Target, phenol hydroxylase P2 protein from Pseudomonadota: MTSKVYLALQDNDTSRYIIEAIEQDNPEATIQYLPAMIRVESQGELIIRAETVSEKLGQDWDIQELQLNMITLGGNVDEDDDTFTLKWN

Starting binder, a 122-residue nanobody: QVQLVESGGALVQPGGSLRLSCAASGFTFSSDFMRWYRQAPGKEREWVATIASNGGKTAYEDSVKGRFTISRDDARNTVYLQMNSLKPEDTAVYYCAKFNLRATGPDDGFSWGQGTQVTVSS

Co-folded model of the target and the binder:
Amino acid sequence: MTSKVYLALQDNDTSRYIIEAIEQDNPEATIQYLPAMIRVESQGELIIRAETVSEKLGQDWDIQELQLNMITLGGNVDEDDDTFTLKWN
Amino acid sequence: QVQLVESGGALVQPGGSLRLSCAASGFTFSSDFMRWYRQAPGKEREWVATIASNGGKTAYEDSVKGRFTISRDDARNTVYLQMNSLKPEDTAVYYCAKFNLRATGPDDGFSWGQGTQVTVSS
Repeated sequence: MTSKVYLALQDNDTSRYIIEAIEQDNPEATIQYLPAMIRVESQGELIIRAETVSEKLGQDWDIQELQLNMITLGGNVDEDDDTFTLKWN
Repeated sequence: QVQLVESGGALVQPGGSLRLSCAASGFTFSSDFMRWYRQAPGKEREWVATIASNGGKTAYEDSVKGRFTISRDDARNTVYLQMNSLKPEDTAVYYCAKFNLRATGPDDGFSWGQGTQVTVSS
């Protein structure tokens, strides 16, 4: 059973702040800057917290807004009001 | 069961316009973000546009900004892609998509339609 997950974001200013939040909350995640996208990989799980993203952006950010920056992903999504989690079940 | 059915693909000349539709069923359409992707022969599927639930916010891949518009009609469970100023590089099969939760397997986490062919050629 593979446990590696990934998330690809459009490379823009908002996405770069989301990446800063990801790095803070997922210290073992790897980040690749590719043409027109940013690819994040993590073993086991990847957690994105609205609170951390809001802190980096300097304004309130809803977890659902992640989908506006998202190109694609690999993993099963578990989302509540505050967090977006990728992991394989 | 999620079903997504695209329509409206056609052969058009460069500079032309086309409106694609995606009829959705099997889920609560108004609660989900909807997305368009495209795939040219021999290439990987690429993201084109996203529209939020409620239709309040949109996002576009850089090469289509200002030319393509995503919209939705929640009363008809339909998402649209208005494509203007079409170029030969827009030739592709266009797919609508949404996220879904998967319990097992290496799936990409999306539900996809069967696609509709858009060909831009003189």

The site spans target helix residues Q64, E65, Q67 and L68, loop residue M70, and strand residues including Q10, I71 and L73. Binder F33, K57 and A59 lie against the helix, while binder F99 rests on target M70 and L73. Binder R35 and Y37 hydrogen-bond to the target's backbone, and framework residues W47, Y60 and D62 meet target Q10. Numbering is sequential along each chain and follows no antibody scheme.

All structures here are computed models, and the binding outcomes are predictions drawn from them, not measurements. Each trial mutates the best design so far, called the reference, and is compared with it.

Trial 1. Do K57G, F99D and G109P make the complex less stable?

Result: Yes, it is predicted to be far less stable. In the reference, CDR2 residue K57 forms a salt bridge with target E65, CDR3 residue F99 covers target M70 and L73, and G109 has no lasting contact. The variant cannot be placed reliably. Losing a charge pair and putting an acid on a hydrophobic patch are both plausible costs.

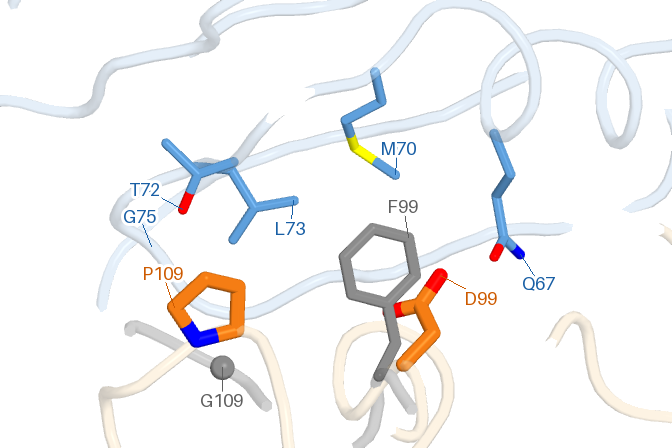
F99D and G109P overlaid on the reference pose near target Q67, M70, T72, L73 and G75, with old side chains gray, new ones orange and target residues blue. Only one of the repeated predictions is pictured each time, with dashes for its possible hydrogen bonds; the text counts only contacts that most of the models share.

Trial 2. Would K57M, T104S and G105M change how the binder holds the target?

Result: Yes, predicted binding is weaker. M57 still leans on target L68 but cannot pair with E65. In CDR3, position 104 still only grazes target N76 and N89, while the M105 backbone gains a hydrogen bond to N76. The lost salt bridge may outweigh that gain.

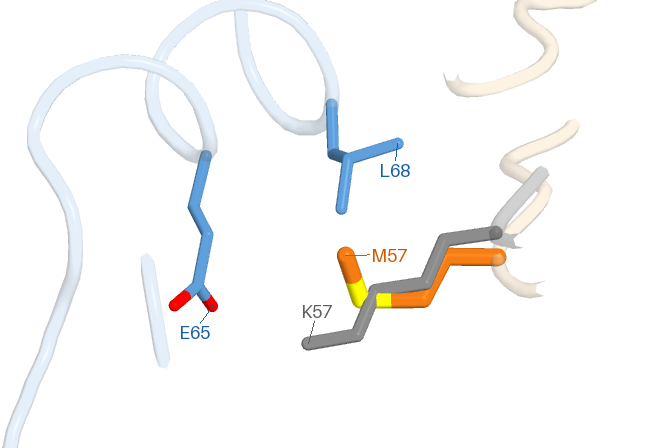
K57M beside target E65 and L68.

Trial 3. Should I expect F33P to boost binding?

Result: No, expect a steep decline. The F33 ring in CDR1 lies across target Q64, Q67 and L68, and with proline there the model finds no dependable pose. Proline probably covers too little of the helix and may also distort the loop.

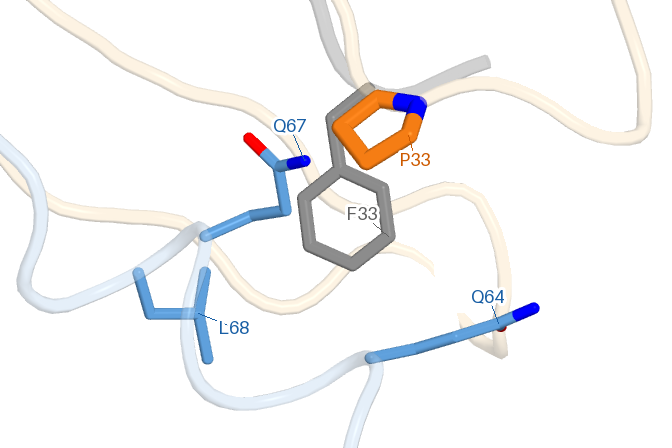
F33P beside target Q64, Q67 and L68.

Trial 4. After G109D, does the binder attach better than before?

Result: Yes, it is predicted to attach better, and G109D joins the reference. Where glycine has no lasting contact, aspartate rests against target L73. Elsewhere in CDR3, A103 gains a backbone-to-backbone hydrogen bond with target V77, and P106 meets target W88. Replacing a flexible glycine may help settle the loop along the target's strand.

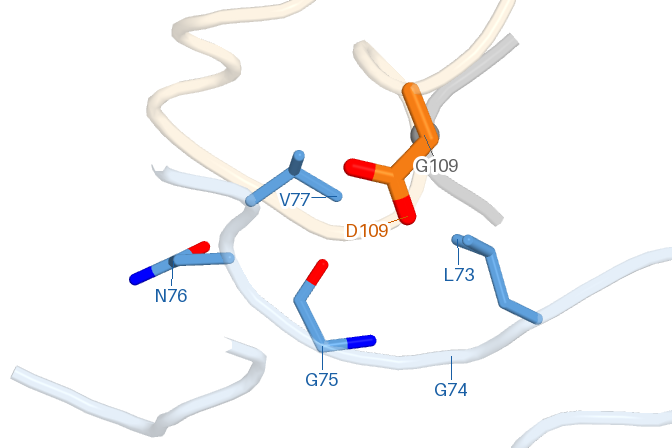
G109D with target L73, G74, G75, N76 and V77.

Trial 5. If the binder carried S31K, F33P and L101K, would binding get stronger?

Result: No, it is predicted to weaken greatly. In CDR1, K31 only brushes target Q64, and P33 keeps Q67 but loses Q64 and L68. New hydrogen bonds link binder S53 to target Q64 and the backbone of CDR3 residue K101 to that of target E79. Given trial 3, F33P is the likeliest cause and could mask the other mutations' effects.

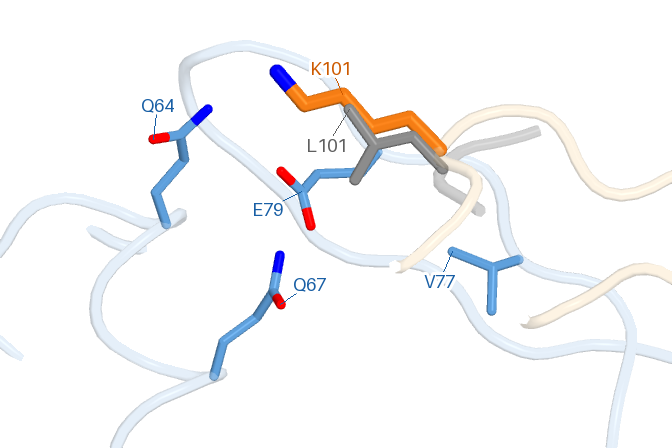
L101K with target Q64, Q67, V77 and E79.

Trial 6. Do F33T, R35S and T50I make the association less stable?

Result: Yes, modelled stability falls sharply, and no trustworthy pose emerges. In the reference, F33 covers the target helix, CDR1 neighbour R35 bonds to the backbone of target Q67 and M70, and T50 in CDR2 hardly reaches the site. Threonine and serine are probably too short to replace the ring and the arginine.

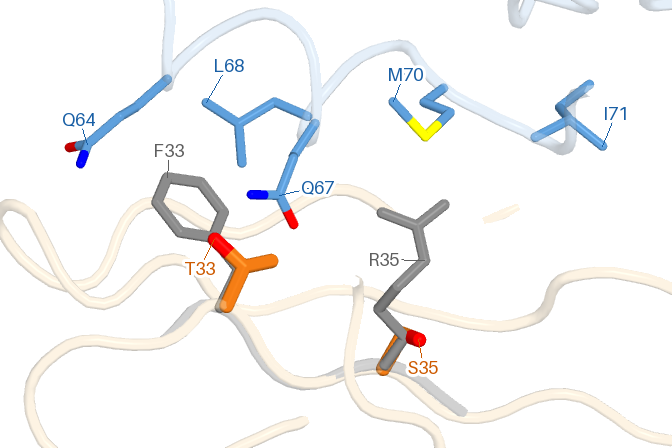
F33T and R35S overlaid on the reference pose, with target Q64, Q67, L68, M70 and I71.

Trial 7. Would F110P leave binding any different from the reference?

Result: Yes, it is predicted to be much weaker. F110 in CDR3 sits against target T72, whereas the proline variant has no clear placement. The loop may need the ring's bulk, may not tolerate proline's restricted backbone, or both.

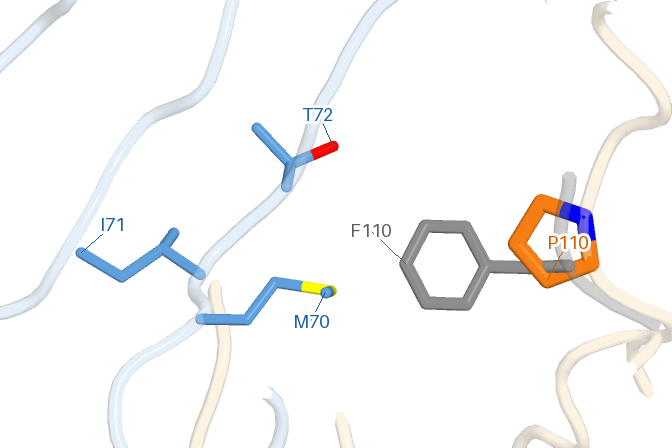
F110P overlaid on the reference pose, with target M70, I71 and T72.

Trial 8. Should I expect a boost from F33N, R102Y and T104E?

Result: No, expect a large drop in binding, with the pose left uncertain. The mutations remove the F33 ring from the helix and the CDR3 charge, R102, that pairs with target D78. They also put an acid at position 104, which skims target N76 in the reference. Either loss could matter, but their effects are not separated.

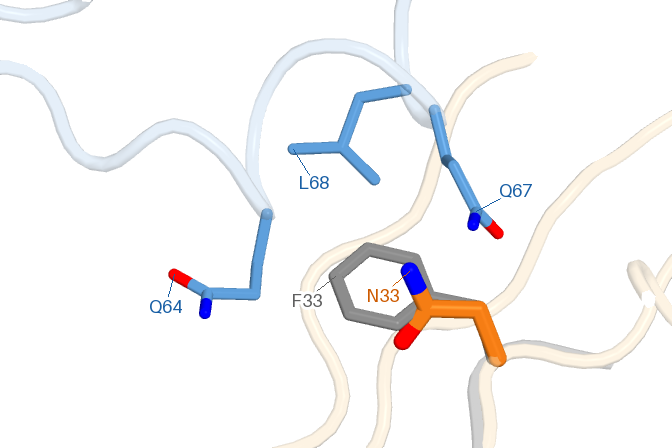
F33N beside target Q64, Q67 and L68.

Trial 9. With R35V, L101I and R102L, does the binder attach better?

Result: No, predicted attachment is far poorer, and the model cannot settle on a pose. Isoleucine keeps position 101, next to target E79, hydrophobic. The other changes look costlier: valine's side chain cannot donate hydrogen bonds to the backbone of target Q67 and M70, and leucine cannot form a salt bridge with D78.

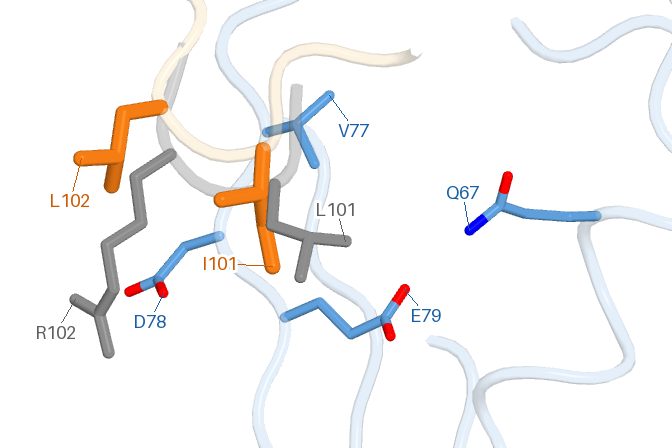
L101I and R102L overlaid on the reference pose, with target Q67, V77, D78 and E79.

Trial 10. If the binder carried R102K, P106I and F110W, would it bind more strongly?

Result: No, predicted binding weakens. W110 still meets target T72, but K102 loses target D78, I106 loses W88, and binder D109 comes off L73. Lysine keeps the positive charge, so the salt bridge may depend on arginine's reach and forked tip, or on a loop shape that the other mutations disturb.

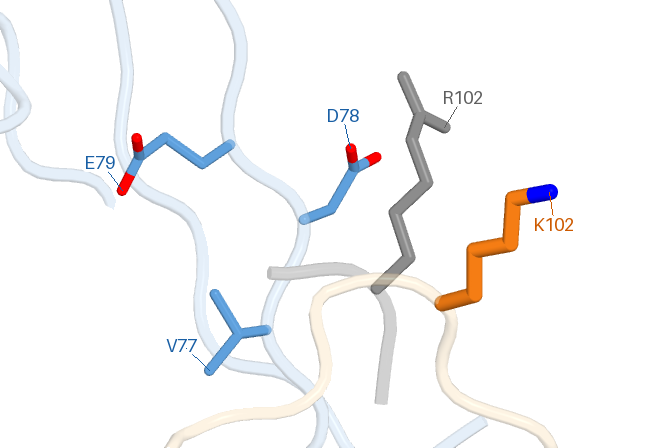
R102K with target V77, D78 and E79.

Trial 11. Do N100D, L101Y and F110T destabilize the complex?

Result: Yes, computed stability is much lower. Y101 spreads over target Q67, M70, L73 and V77 and hydrogen-bonds to E79, but its CDR3 neighbours D100 and T110 hold nothing steadily. The binder shifts: T50 gains target L68, F33 loses Q64, Y37 and W47 lose I71, and binder D62 nears the like charge of target D13. The local gains seem to come at the wider interface's expense.

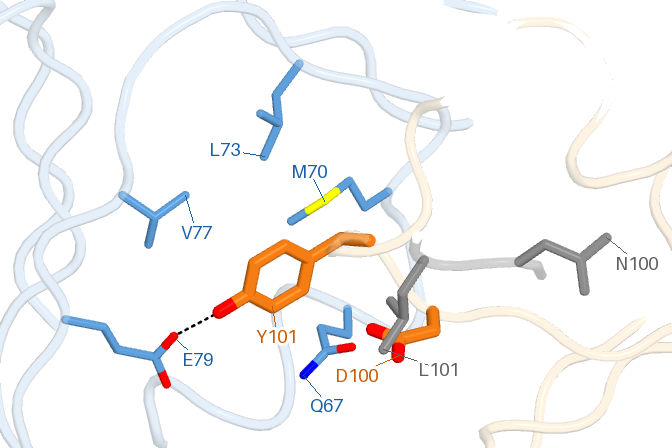
L101Y and N100D with target Q67, M70, L73, V77 and E79, the reference binder overlaid on the new pose.

Trial 12. Would L101K, A103P and G105S make any difference to binding?

Result: Yes, predicted binding is stronger, and all three enter the reference. K101 reaches target Q64 and pairs its backbone with that of E79. P103 trades a backbone hydrogen bond for packing against target V77, while S105 loses a bond to N76. Binder P106, D109 and F110 gain contact with target N76, V77 and M70, respectively. Lysine plausibly suits this acidic edge, though no single mutation can take the credit.

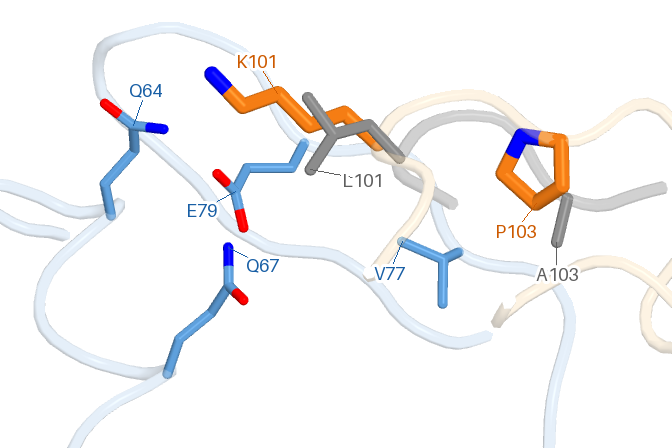
L101K and A103P with target Q64, Q67, V77 and E79.

Trial 13. Should I expect F33P to boost binding in this reference?

Result: No, expect a large decline again. P33 touches target Q67 but gives up Q64 and L68. The revised CDR3 apparently cannot make up for uncovering the helix.

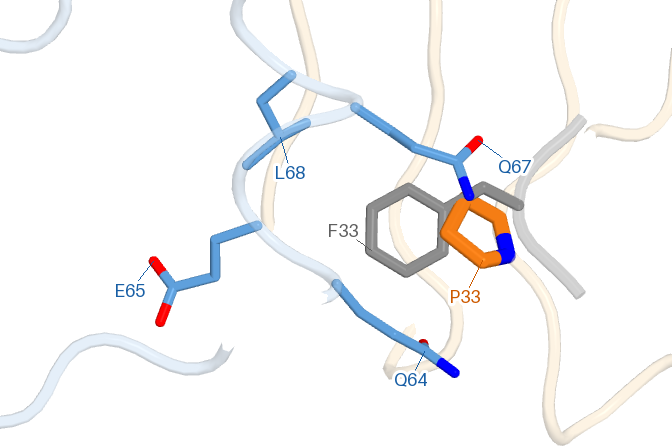
F33P beside target Q64, E65, Q67 and L68.

Trial 14. After N54S, does the binder attach any better?

Result: No, predicted attachment is about as before, so the reference keeps N54. Neither side chain at this CDR2 position engages the target steadily, which probably explains why the polar swap is tolerated.

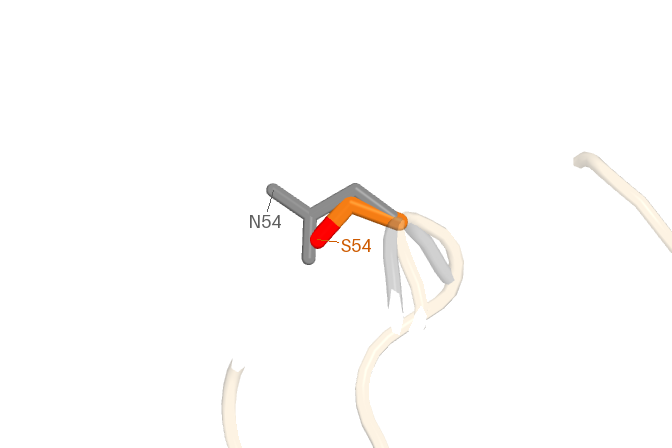
N54S, with no target residue near enough to draw.

Trial 15. If the binder carried T58R, R102Y and P106W, would its hold strengthen?

Result: No, it is predicted to weaken sharply. Position 58 in CDR2 still just skims target L68. Y102 loses both the salt bridge to target D78 and a hydrogen bond to the E79 backbone, and W106 leaves N76 and W88. Binder K101 also loses target Q64 and its backbone bond with E79, suggesting that this stretch of CDR3 loosens as a unit.

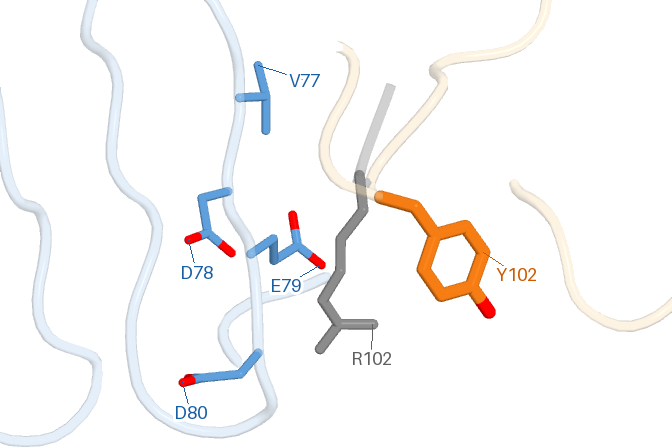
R102Y with target V77, D78, E79 and D80.

Trial 16. Does F110A make the association less stable?

Result: Yes, far less stable in the prediction. Alanine loses the ring's contact with target M70. Binder R35, F99 and P103 pick up contacts, but F33 loses target Q64, R35 stops packing against M70, and D62 loses its bond to Q10. Alanine lacks proline's backbone restriction, so trials 7 and 16 together point to the ring itself as a support for the interface.

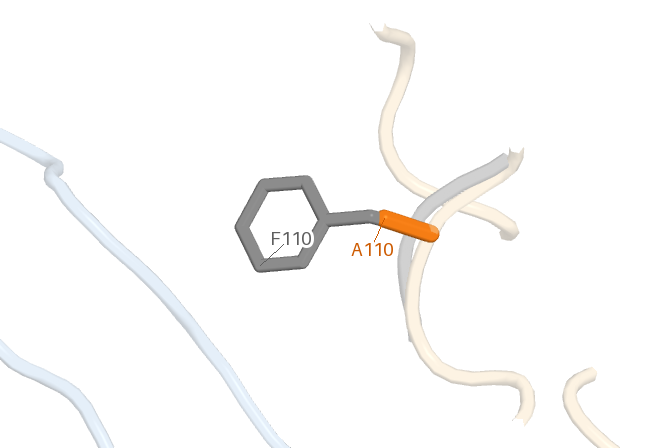
F110A, the reference binder overlaid on the new pose, with no target residue near enough to draw.

Trial 17. Would F33H, K101L and R102H alter binding?

Result: Yes, it is predicted to be far weaker. H33 bonds to the backbone of target Q64 but loses L68, and L101 trades Q64 and E79 for V77. H102 hydrogen-bonds to target V77 and D78 without a salt bridge, while binder F99 loses V77 and F84. The new hydrogen bonds seem a poor exchange for hydrophobic cover and charge pairing.

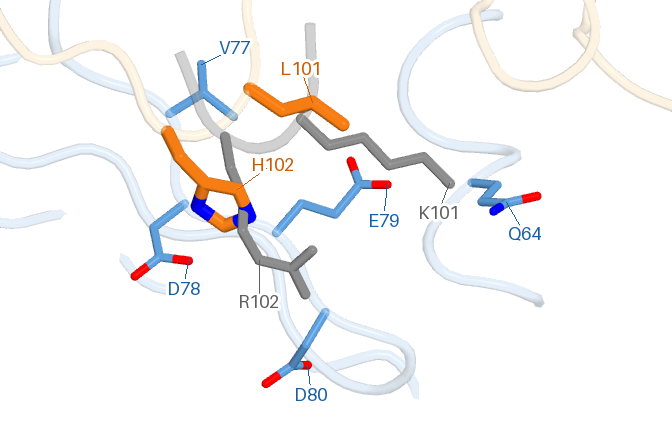
R102H and K101L with target Q64, V77, D78, E79 and D80.

Trial 18. Should I expect F99L, P103T and P106E to boost binding?

Result: Yes, a boost is predicted, and all three are kept. L99 retains target Q67, M70 and F84 but releases L73 and V77, and E106 leaves N76 and W88. T103, which unlike proline has a backbone NH and a hydroxyl, bonds to the target V77 backbone through both main chain and side chain, and its backbone also bonds to N89. Binder K101 gains a salt bridge with target E79, and S105 a backbone bond to N76. Better pairing along the strand may explain the combined gain.

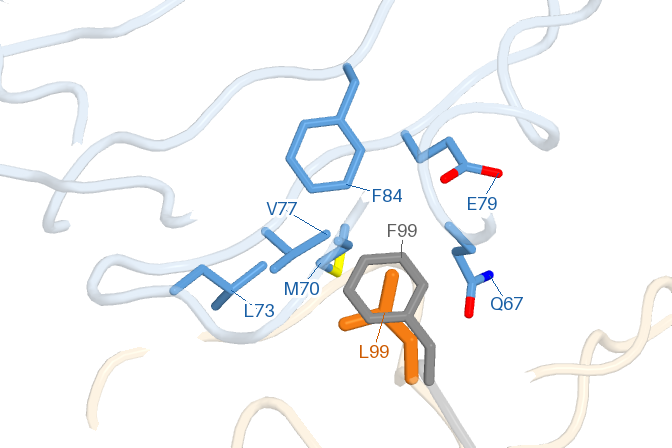
F99L with target Q67, M70, L73, V77, E79 and F84.

The best design overall comes from trial 18. It carries F99L, L101K, A103T, G105S, P106E and G109D, all in CDR3, and is predicted to bind far better than the start, with a confidently modelled interface.

Final sequence: QVQLVESGGALVQPGGSLRLSCAASGFTFSSDFMRWYRQAPGKEREWVATIASNGGKTAYEDSVKGRFTISRDDARNTVYLQMNSLKPEDTAVYYCAKLNKRTTSEDDDFSWGQGTQVTVSS

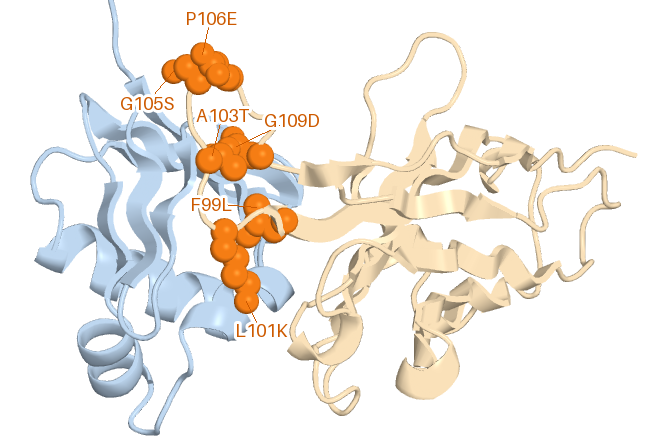
The whole final complex, target pale blue and binder pale orange, with side chains that differ from the start as orange spheres.

The predictions favor a binder that covers the target's helix and hydrophobic patch while pairing CDR3 with the strand from N76 to E79. The firmest evidence, from single mutations, supports phenylalanine at binder position 33 over target Q64 to L68, phenylalanine at 110 near M70 and L73, and aspartate over glycine at 109.

Evidence from combined mutations is less direct. It favors positive binder residues K57, K101 and R102 opposite target E65, E79 and D78, respectively, a hydrophobic side chain at 99, and small hydrogen-bonding residues at 103 and 105. The best design also keeps R35 and Y37 on the target's backbone and the framework against target Q10 and I71.

The predictions argue against proline or small side chains at binder positions 33 and 110, and against combinations that replace R35, K57 or R102. They also disfavor extra local contacts that come with a shift of the binder away from its other footholds.